# Design review: a minibinder for ATP synthase subunit delta

The target is ATP synthase subunit delta from Gammaproteobacteria.

Target sequence: MSEFTTAARPYAKAAFEVAQAESKQAEWSDALQFIDAVVCNDEFAAVIDNPAMGAEAKGDILLSICADKISDTQKNFIKVMAENSRLMLMPEIVVLFEALRAAAENTVEAIATAAYALSDAQVQSMTDALKKKLGCEVTLSTEVDSSLIGGVIIRAGDLVIDGSTKAKIESLTQAVGH

Starting binder sequence: HNNSSALRAARREKAFVKAIQFRFKRGKDFKDDDEIRKFLKKQYGEDLSDEDIEEALKLFHRLKKVKEEILAKQ

Predicted structure:
């Protein structure tokens, strides 16, 4: 992992969190790619390669090129990056942002295990809740495990949500057994 | 080690940034180089020599070319 990648990760995460909150991941991707194209342009680099030029001025110059192609929140992102002298991280930020997009757009397969068969309405309700919790599309399949007293156990990759009555009794037994 | 060279660079940066900020504030491009010159002379003539203004114009045109090149590739 390069030093640039490590330094870029907080900015890529912050940009993705804003993009996700706005539901504008594709628009943010387009904006970041445009900004990256400007930053990586040799003539732009030559213009801002000036020891007398302050960080804010470099950001203002970049904004002057990008402003009609980007949103107000994206303009603020450029300002923060410029103020912290991080404009050169744009190539790594784009790579990391696209990786975050790809991970979020993947469908997550989940399994719900209950003591009895779940109705179609119950399955849909849990699927919708998992979509909101995980921030992605979810495919939910169900299993019956008659050893459960009640409740549901949900497994999605490494995530386990154990809402079964059996697990609640076991948790109390472990706490008392100390 | 020439402070005069650093001061001229700072003046060119100031002029360039001010022209950029003015264009951005009014929401449309300058008509031509003469409009930019008039703006810089009117607003900052005490701070900027004619040479500083011409160097700021060169920087402005270099950035306009950058934008045009990138848009042409989309």
């Amino acid at each position: 992992m390069s030093e640039f990648t490590t330094a870029a990760r907080p900015y890529a995460k912050a940009a993705f969190e804003v993009a996700q909150a706005e539901s504008k991941q594709a628009e943010w991707s387009d904006a970041l790619q445009f900004i990256d194209a400007v930053v990586c342009n040799d003539e732009f680099a030559a213009v801002i390669d000036n020891p007398a030029m302050g960080a804010e001025a470099k950001g203002d110059i970049l904004l002057s090129i990008c402003a009609d192609k980007i949103s107000d929140t994206q303009k603020n992102f450029i300002k923060v990056m410029a103020e912290n002298s991080r404009l050169m991280l744009m190539p790594e930020i784009v790579v990391l942002f696209e990786a975050l997009r790809a991970a979020a757009e993947n469908t997550v397969e989940a399994i719900a295990t209950a003591a009895y068969a779940l109705s179609d309405a119950q399955v849909q309700s849990m699927t919708d809740a998992l979509k909101k919790k995980l921030g992605c599309e979810v495919t939910l399949s169900t299993e019956v495990d008659s050893s459960l007293i009640g409740g549901v156990i949900i497994r999605a990759g490494d995530l386990v949500i154990d809402g079964s009555t059996k697990a609640k009794i076991e948790s109390l037994t472990q706490a008392v057994g100390h | 080690h020439n402070n005069s060279s650093a001061l001229r660079a700072a003046r060119r940066e100031k002029a360039f940034v001010k022209a950029i900020q003015f264009r951005f504030k009014r929401g449309k491009d300058f008509k031509d180089d003469d409009e930019i010159r008039k703006f810089l002379k009117k607003q900052y003539g005490e701070d900027l020599s004619d040479e500083d203004i011409e160097e700021a114009l060169k920087l402005f045109h270099r950035l306009k070319k950058v934008k045009e090149e990138i848009l042409a590739k989309q």

Every structure and binding outcome here comes from prediction, and none from measurement.

## 1. Ala10Leu, Arg62Lys, Leu63Val

The variant combining Ala10Leu, Arg62Lys and Leu63Val is a poorer predicted binder than the starting design, which remains the reference. On the binder's helix 3, Arg62 forms a salt bridge with target Glu43 and rests against target Val47, while Leu63 sits among the target's hydrophobic Val47, Ile61 and Ile65. Ala10, on binder helix 1, has no stable contact.

The variant cannot be placed reliably on the target. Lysine keeps the charge but lacks arginine's broad guanidinium group, and valine is shorter than leucine, so either could loosen the fit.

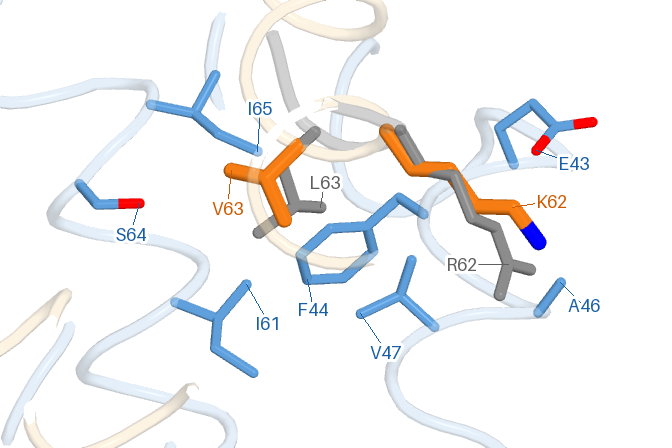
Leu63Val and Arg62Lys near target Glu43, Val47, Ile61 and Ile65, with old side chains in gray, new ones in orange and target residues in blue. Here and below, any dashes link polar atoms that lie close in one sampled model; some don't hold up in repeat predictions, and the text doesn't count them.

## 2. Phe30Tyr, Lys67Leu, Ile70Val

Together, Phe30Tyr, Lys67Leu and Ile70Val are predicted to strengthen binding greatly, and all three enter the reference. On helix 3, Leu67 gives up lysine's salt bridge to target Asp68, keeps the contact with target Ile65 and adds one with target Phe34. Val70 covers the same target residues as isoleucine: Phe34, Ala37 and Val38. Loop position 30 makes no lasting contact in either form.

Binder Ile20, Gln21 and Phe24 lose their respective contacts with target Ser64, Asp60 and Ala67. A better fit around target Phe34 may outweigh those losses, but no single mutation can be credited.

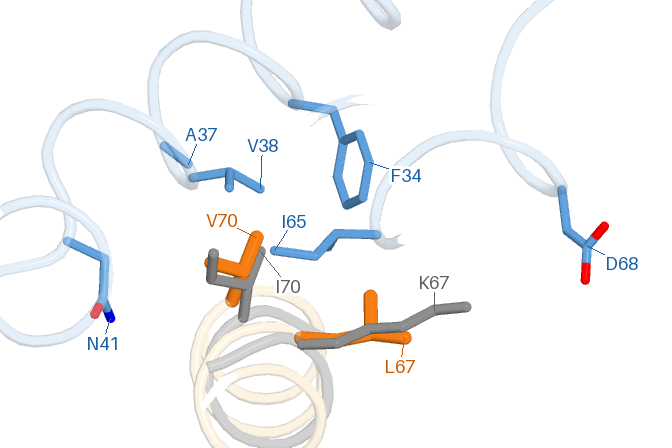
Ile70Val and Lys67Leu beside target Phe34, Ala37, Val38, Ile65 and Asp68.

## 3. Leu59Phe, Arg62Lys, Val66Leu, Leu67Gly

The set Leu59Phe, Arg62Lys, Val66Leu and Leu67Gly is strongly disfavored by the calculation and is dropped. All four lie along helix 3. In the reference, Leu59 meets target Val47, Arg62 pairs with target Glu43, Val66 lies against target Asn41, Glu43 and Phe44, and Leu67 covers target Phe34 and Ile65.

No dependable binding geometry emerges. Glycine removes a packing side chain and tends to destabilize helices, while the larger residues at 59 and 66 may crowd the interface.

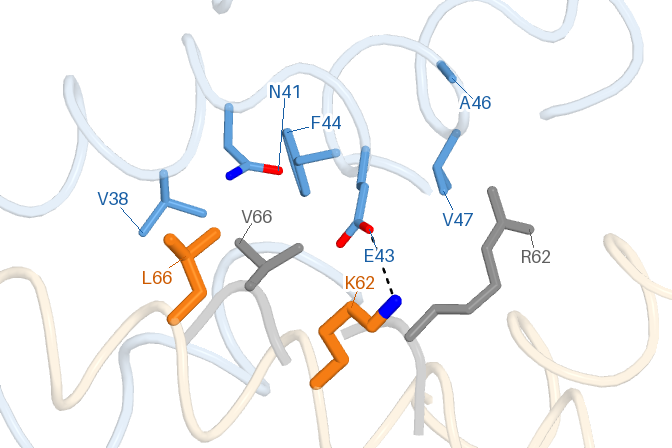
Val66Leu and Arg62Lys with target Asn41, Glu43, Phe44 and Val47.

## 4. Phe39Tyr, Leu71Glu

Pairing Phe39Tyr with Leu71Glu is predicted to destabilize the complex severely, so the reference stands. Binder Phe39, on helix 2, has no consistent target contact, and Leu71, on helix 3, leans on target Lys69.

Glutamate could in principle pair with that lysine, but the variant's placement is too uncertain to tell. The new charge may be unwelcome in these surroundings, or tyrosine may disturb the binder's own fold.

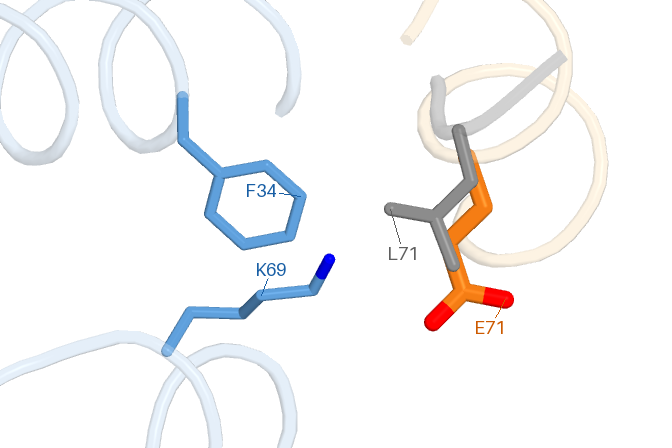
Leu71Glu next to target Phe34 and Lys69.

## 5. Leu63Lys, Leu71Met

With Leu63Lys and Leu71Met, the design is a much poorer predicted binder, and neither mutation is kept. Binder Leu63 occupies a hydrophobic patch formed by target Phe44, Val47, Ile61 and Ile65, while Leu71 contacts target Lys69.

The variant has no trustworthy pose. The cost of burying a charged lysine in that patch is a likely explanation, although the milder change to methionine may contribute.

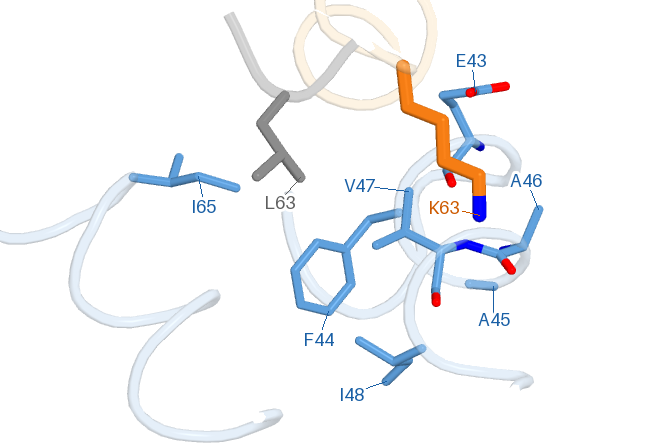
Leu63Lys overlaid on the reference pose, among target Phe44, Val47 and Ile65.

## 6. Glu13Asp, Ile20Leu, Leu63Met

Glu13Asp, Ile20Leu and Leu63Met are jointly predicted to weaken binding sharply, leaving the reference unchanged. On helix 1, Glu13 hydrogen-bonds to the backbone of target Gly54 and rests on target Ala57. The shorter Asp13 only grazes target Ala52, Met53 and Ala57. Leu20 packs against target Ile61 and Ser64, where isoleucine merely brushes Ser64, and Met63 retains leucine's partners.

Binder Phe24 gains contact with target Ile65, but Val17 leaves target Ala57 and Leu71 leaves target Lys69. The added packing apparently does not compensate for the lost hydrogen bond and these shifts.

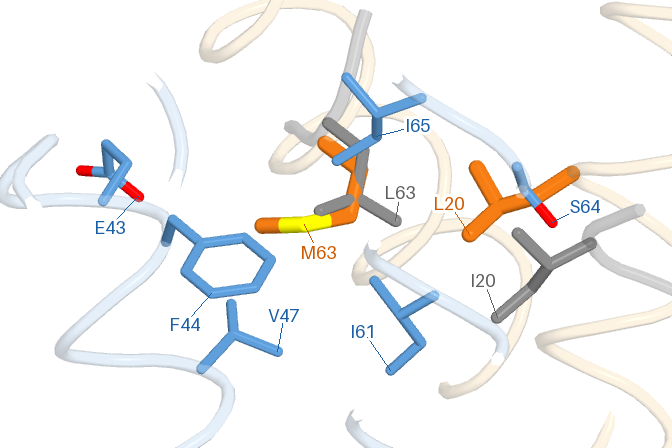
Leu63Met and Ile20Leu against target Phe44, Val47, Ile61, Ser64 and Ile65.

## 7. Leu67Lys, Leu71Glu

The combination of Leu67Lys and Leu71Glu is favored by the calculation and becomes the reference. Restoring Lys67 trades contact with target Phe34 for the salt bridge to target Asp68, while keeping target Ile65. Glu71 preserves leucine's packing against target Lys69, forms a salt bridge with it and reaches target Phe34, though it also lies near the like-charged target Asp68.

Leu71Glu also appears in the disfavored variant 4. Lys67 may make it acceptable by offsetting the neighboring negative charges, but the absence of Phe39Tyr could also explain the difference.

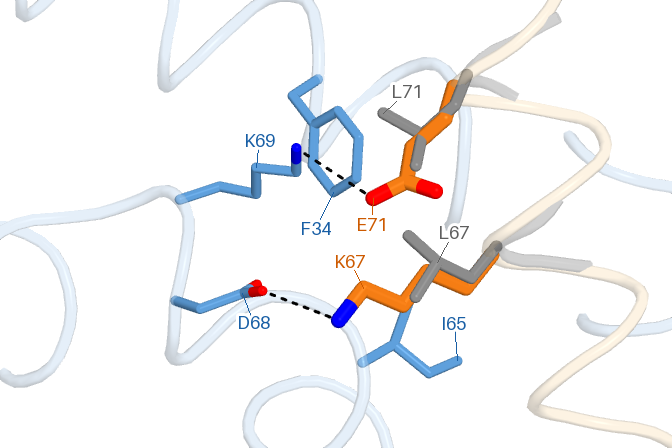
Leu67Lys and Leu71Glu with target Phe34, Ile65, Asp68 and Lys69.

## 8. Glu13Val, Lys67His

Introducing Glu13Val and Lys67His gives a far poorer predicted binder, which is set aside. Valine cannot make Glu13's side-chain hydrogen bond to the backbone of target Gly54. Histidine, shorter than lysine and mostly neutral, is unlikely to reproduce both the packing against target Ile65 and the salt bridge to target Asp68. These are chemical inferences, since the calculation settles on no reliable complex.

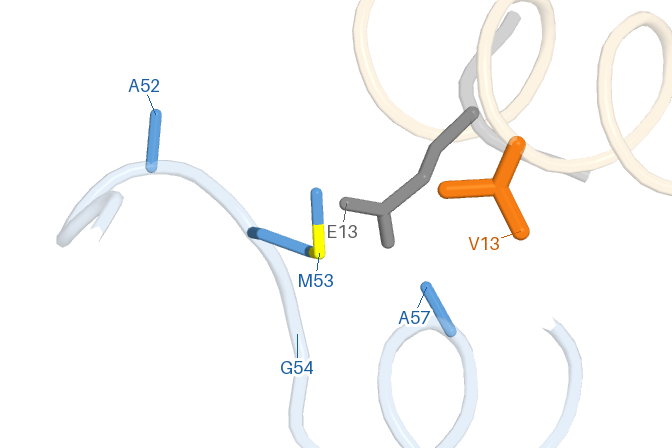
Glu13Val superimposed on the reference pose, near target Ala52, Met53, Gly54 and Ala57.

## 9. Phe24Trp, Glu69Gln, Glu71Asp, Gln74Glu

The mutations Phe24Trp, Glu69Gln, Glu71Asp and Gln74Glu are predicted to destabilize the complex greatly and are not carried forward. On helix 1, Trp24 keeps phenylalanine's contact with target Ser64, adds a hydrogen bond to its backbone and reaches target Ile65. On helix 3, Gln69 preserves the hydrogen bond to target Asn41, and Arg62 gains contact with target Val47.

Asp71 still pairs with target Lys69 but no longer packs against it or target Phe34. At the binder's tail, Glu74 loses glutamine's faint contact with target Gln33, Phe34 and Ala37. Reduced packing at this end may matter more than the surviving polar bonds.

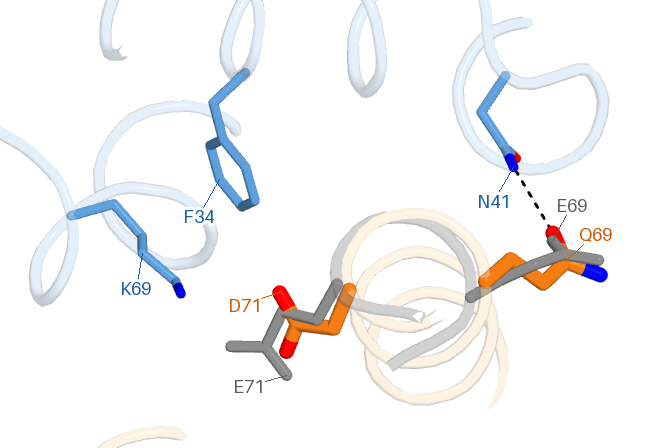
Glu71Asp and Glu69Gln beside target Phe34, Asn41 and Lys69.

## 10. Leu59Ala, Arg62Lys

Leu59Ala with Arg62Lys is predicted to weaken binding, and the reference holds. Ala59 scarcely reaches target Val47, which leucine covers. Lys62 rests on that valine and lacks arginine's salt bridge to target Glu43, while binder Val66 gains contact with target Val38.

Keeping a positive charge is thus not enough to keep the modelled ion pair. Its loss, the smaller side chain at 59, or both could account for the result.

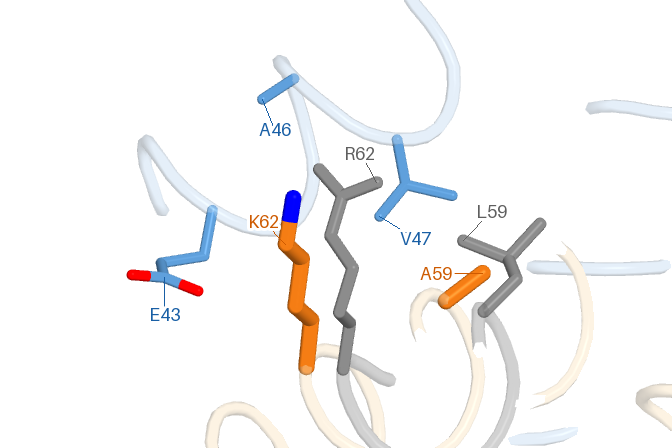
Arg62Lys and Leu59Ala near target Glu43, Ala46 and Val47.

## 11. Glu13Tyr, Val17Thr, Leu59Phe

The variant carrying Glu13Tyr, Val17Thr and Leu59Phe is heavily disfavored by the calculation and is discarded. Tyr13 exchanges glutamate's contacts with target Gly54 and Ala57 for packing against target Asn50 and Met53, with a hydrogen bond to Asn50. Thr17 keeps valine's contact with target Asp60 but loses target Ala57. Phe59 extends from target Val47 to Ile61 as well.

Binder Ile20 also gains packing against target Ser64, and Gln21 a hydrogen bond to target Asp60. That these additions fall short suggests that the hold on target Gly54 and Ala57 is important, though the bulk of Phe59 may also count.

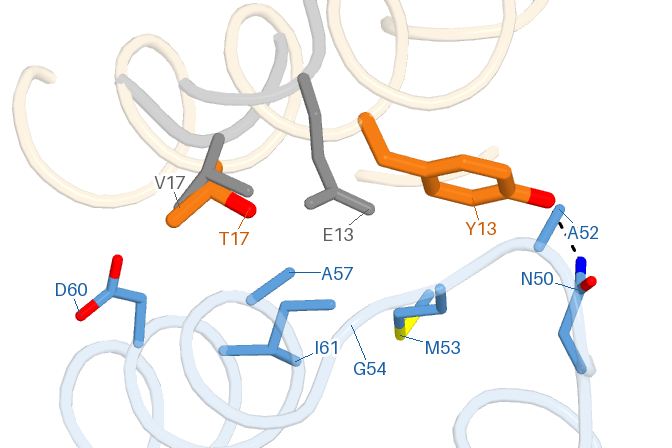
Glu13Tyr and Val17Thr with target Asn50, Met53, Gly54, Ala57 and Asp60.

## 12. Gln21Asn, Arg23Met, Asp32Gly, Lys73Arg

Taken together, Gln21Asn, Arg23Met, Asp32Gly and Lys73Arg are predicted to stabilize the complex, and all four join the reference. On helix 1, Gln21 only skims target Asp60 and Ser64, whereas the shorter Asn21 hydrogen-bonds to Ser64. Binder positions 23 (helix 1), 32 (a loop) and 73 (helix 3) have no persistent target contact before or after, and Leu63 loses contact with target Ile61.

The new hydrogen bond is the most visible explanation, but the other mutations could act through the binder's own conformation.

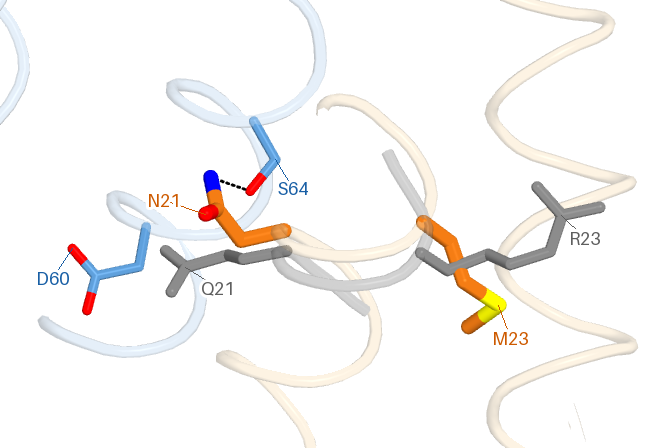
Gln21Asn and Arg23Met shown with target Asp60 and Ser64.

## 13. Glu13Gln, Val17Ala, Arg62Gln, Lys67Leu

Combining Glu13Gln, Val17Ala, Arg62Gln and Lys67Leu yields a much poorer predicted binder, so the reference is retained. The mutations neutralize the binder's partners for target Gly54, Glu43 and Asp68, and trim the valine lying against target Ala57 and Asp60. Leucine also cannot make the hydrogen bond that Lys67 now donates to the backbone of target Ile65.

The new contacts cannot be assigned with confidence. Leu67 is part of the favored variant 2, so any cost here probably depends on context, such as the neighboring binder Glu71.

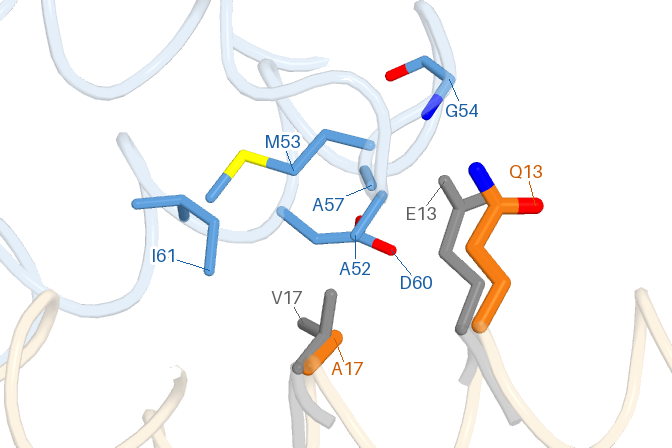
Glu13Gln and Val17Ala near target Gly54, Ala57 and Asp60.

## 14. Ile20Asn, Asn21His, Leu59Val, Val66Gln

Ile20Asn, Asn21His, Leu59Val and Val66Gln are predicted to weaken binding greatly as a group, and none is adopted. In the reference, Ile20 lightly touches target Ser64 and Asn21 hydrogen-bonds to it. Leu59 covers target Val47, and Val66 sits against target Asn41 and Glu43.

The variant finds no convincing position on the target. Histidine may not match asparagine's bonding geometry, valine may fall short at 59, and glutamine may be too long or polar at 66.

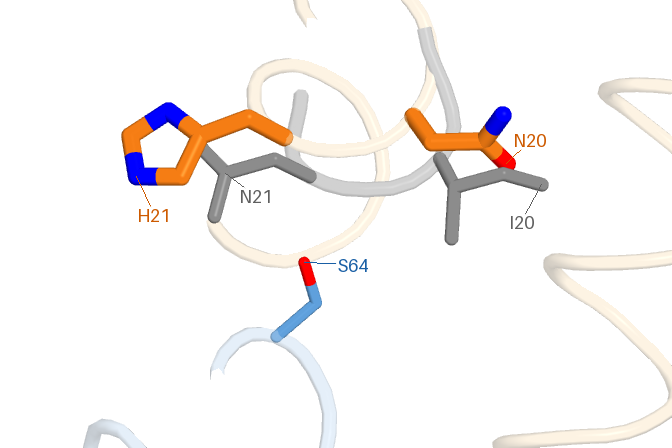
Asn21His and Ile20Asn overlaid on the reference pose, beside target Ser64.

## 15. Phe24His, Glu69Met

The pair Phe24His and Glu69Met is strongly disfavored by the calculation, and the reference stays. His24 remains against target Ser64 and hydrogen-bonds to it, but loses phenylalanine's contact with target Ile65. Binder Asn21 meanwhile loses its own bond to that serine. Met69 only brushes target Asn41, to which glutamate hydrogen-bonds.

Binder Leu63 gains packing against target Phe44 and Ile61, and Val66 against target Phe44. This extra hydrophobic contact seems unable to replace what is lost.

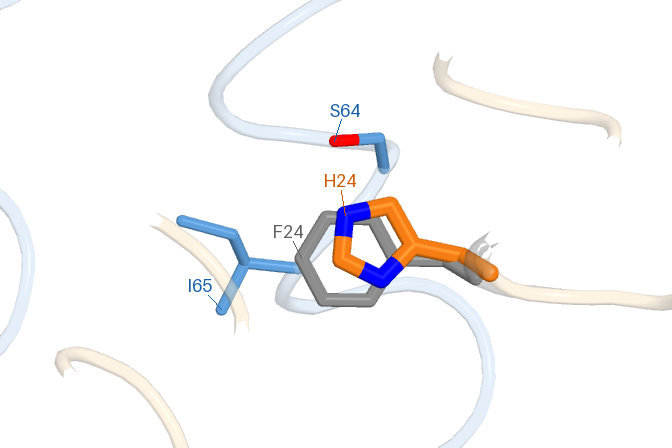
Phe24His next to target Ser64 and Ile65.

## 16. Phe24Trp, Leu59Phe, Lys67Phe

Applying Phe24Trp, Leu59Phe and Lys67Phe is predicted to destabilize the complex severely, and the variant is dropped. Larger aromatic groups replace the side chains facing target Ser64 and Ile65 (position 24), Val47 (position 59), and Ile65 and Asp68 (position 67).

With no reliable pose, crowding is only a plausible cause. Phenylalanine at 67 also cannot supply lysine's salt bridge or its hydrogen bond to the target backbone.

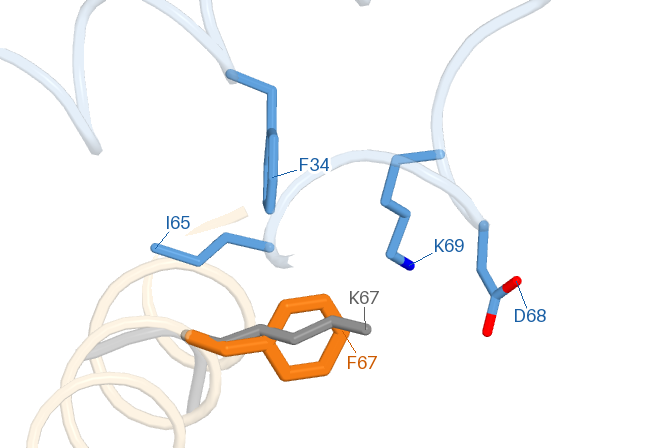
Lys67Phe among target Phe34, Ile65, Asp68 and Lys69.

## 17. Glu13Asp, Val70Tyr, Gln74Ile

The design with Glu13Asp, Val70Tyr and Gln74Ile is a far poorer predicted binder and does not replace the reference. Here Asp13 keeps the bond to target Gly54 and the contact with target Ala57, and adds target Met53. Tyr70 retains target Phe34 and Ala37 but loses Val38. Ile74 packs against target Asp30 and Phe34, where glutamine only grazes Phe34.

Binder Phe16, Arg62 and Leu63 gain packing against target Ile61, Glu43 and Phe44, respectively, while Asn21 loses its bond to target Ser64. Tyrosine may fit valine's site poorly, but the contacts do not clearly explain so large a decline.

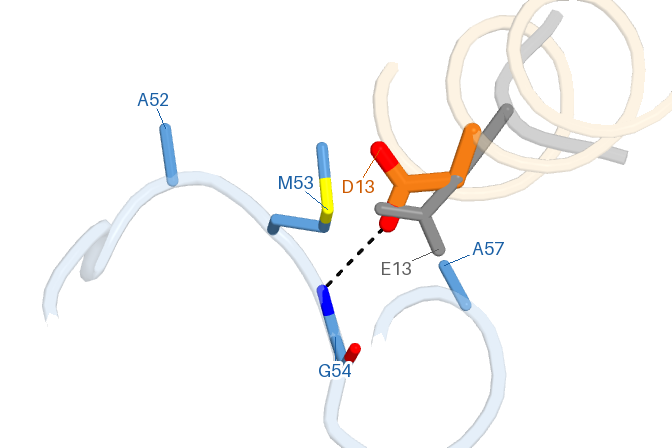
Glu13Asp with target Ala52, Met53, Gly54 and Ala57.

## 18. Asn21Ile, Arg62Asn, Leu63Phe

Asn21Ile, Arg62Asn and Leu63Phe together are predicted to weaken binding sharply and are not kept. Isoleucine cannot make Asn21's hydrogen bond to target Ser64, and asparagine cannot form Arg62's salt bridge with target Glu43. Phenylalanine puts a rigid ring where Leu63 meets target Ile65. Any of these could contribute, and the variant's binding geometry remains unresolved.

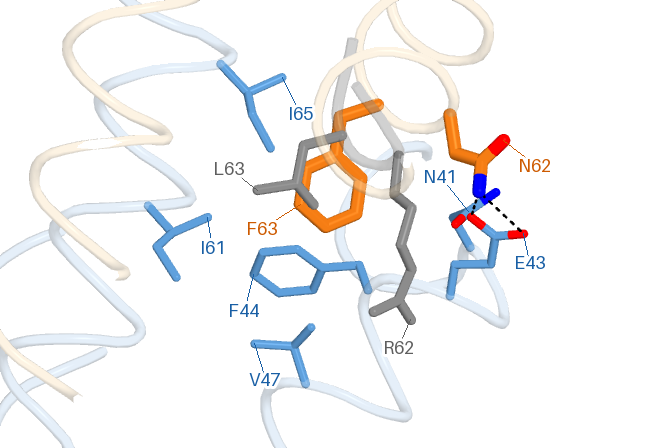
Leu63Phe and Arg62Asn near target Glu43, Phe44, Val47, Ile61 and Ile65.

## The resulting design

Variant 12 is the best design overall and a far better predicted binder than the start. It carries Gln21Asn, Arg23Met, Phe30Tyr, Asp32Gly, Ile70Val, Leu71Glu and Lys73Arg, with position 67 back at its original lysine.

Final binder sequence: HNNSSALRAARREKAFVKAINFMFKRGKDYKGDDEIRKFLKKQYGEDLSDEDIEEALKLFHRLKKVKEEVEARQ

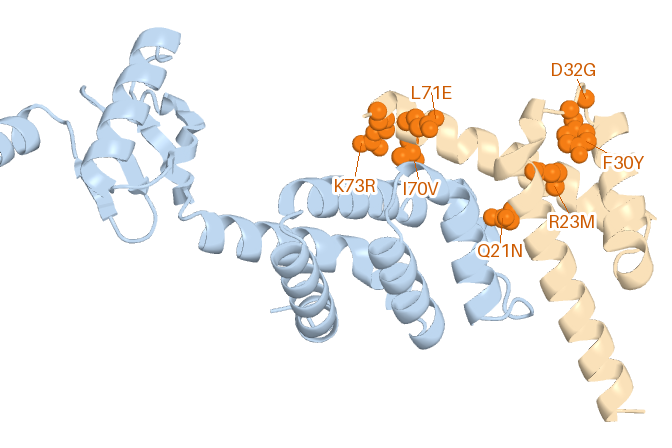
The final complex, with the target in pale blue, the binder in pale orange and side chains that differ from the start as orange spheres.

## What this target wants from a binder

The predictions favor an interface carried by binder helices 1 and 3, with moderately sized hydrophobic side chains bordered by specific polar contacts. Every variant changes several residues, so preferences at single positions are inferences.

On helix 3, they favor Leu59 against target Val47, Leu63 against target Ile65, Val66 against target Asn41 and Glu43, and a compact Val70 against target Phe34, Ala37 and Val38. Around these, Arg62 pairs with target Glu43 and Glu69 hydrogen-bonds to target Asn41. Lys67 and Glu71 are favored together, opposite target Asp68 and Lys69, although leucines at both positions are a workable predicted alternative.

On helix 1, they favor Glu13 reaching the backbone of target Gly54, Val17 against target Ala57 and Asp60, a short amide at 21 for target Ser64, and Phe24 across target Ser64 and Ile65.

The calculations argue against replacing binder Glu13, Arg62 or Leu63, even conservatively, since every variant that does so is disfavored. They also discourage aromatic residues at 59, 63, 67 and 70, a charge at 63, glycine at 67, and tryptophan or histidine at 24. Extra contacts alone are a poor guide, because several variants gain them while predicted binding weakens.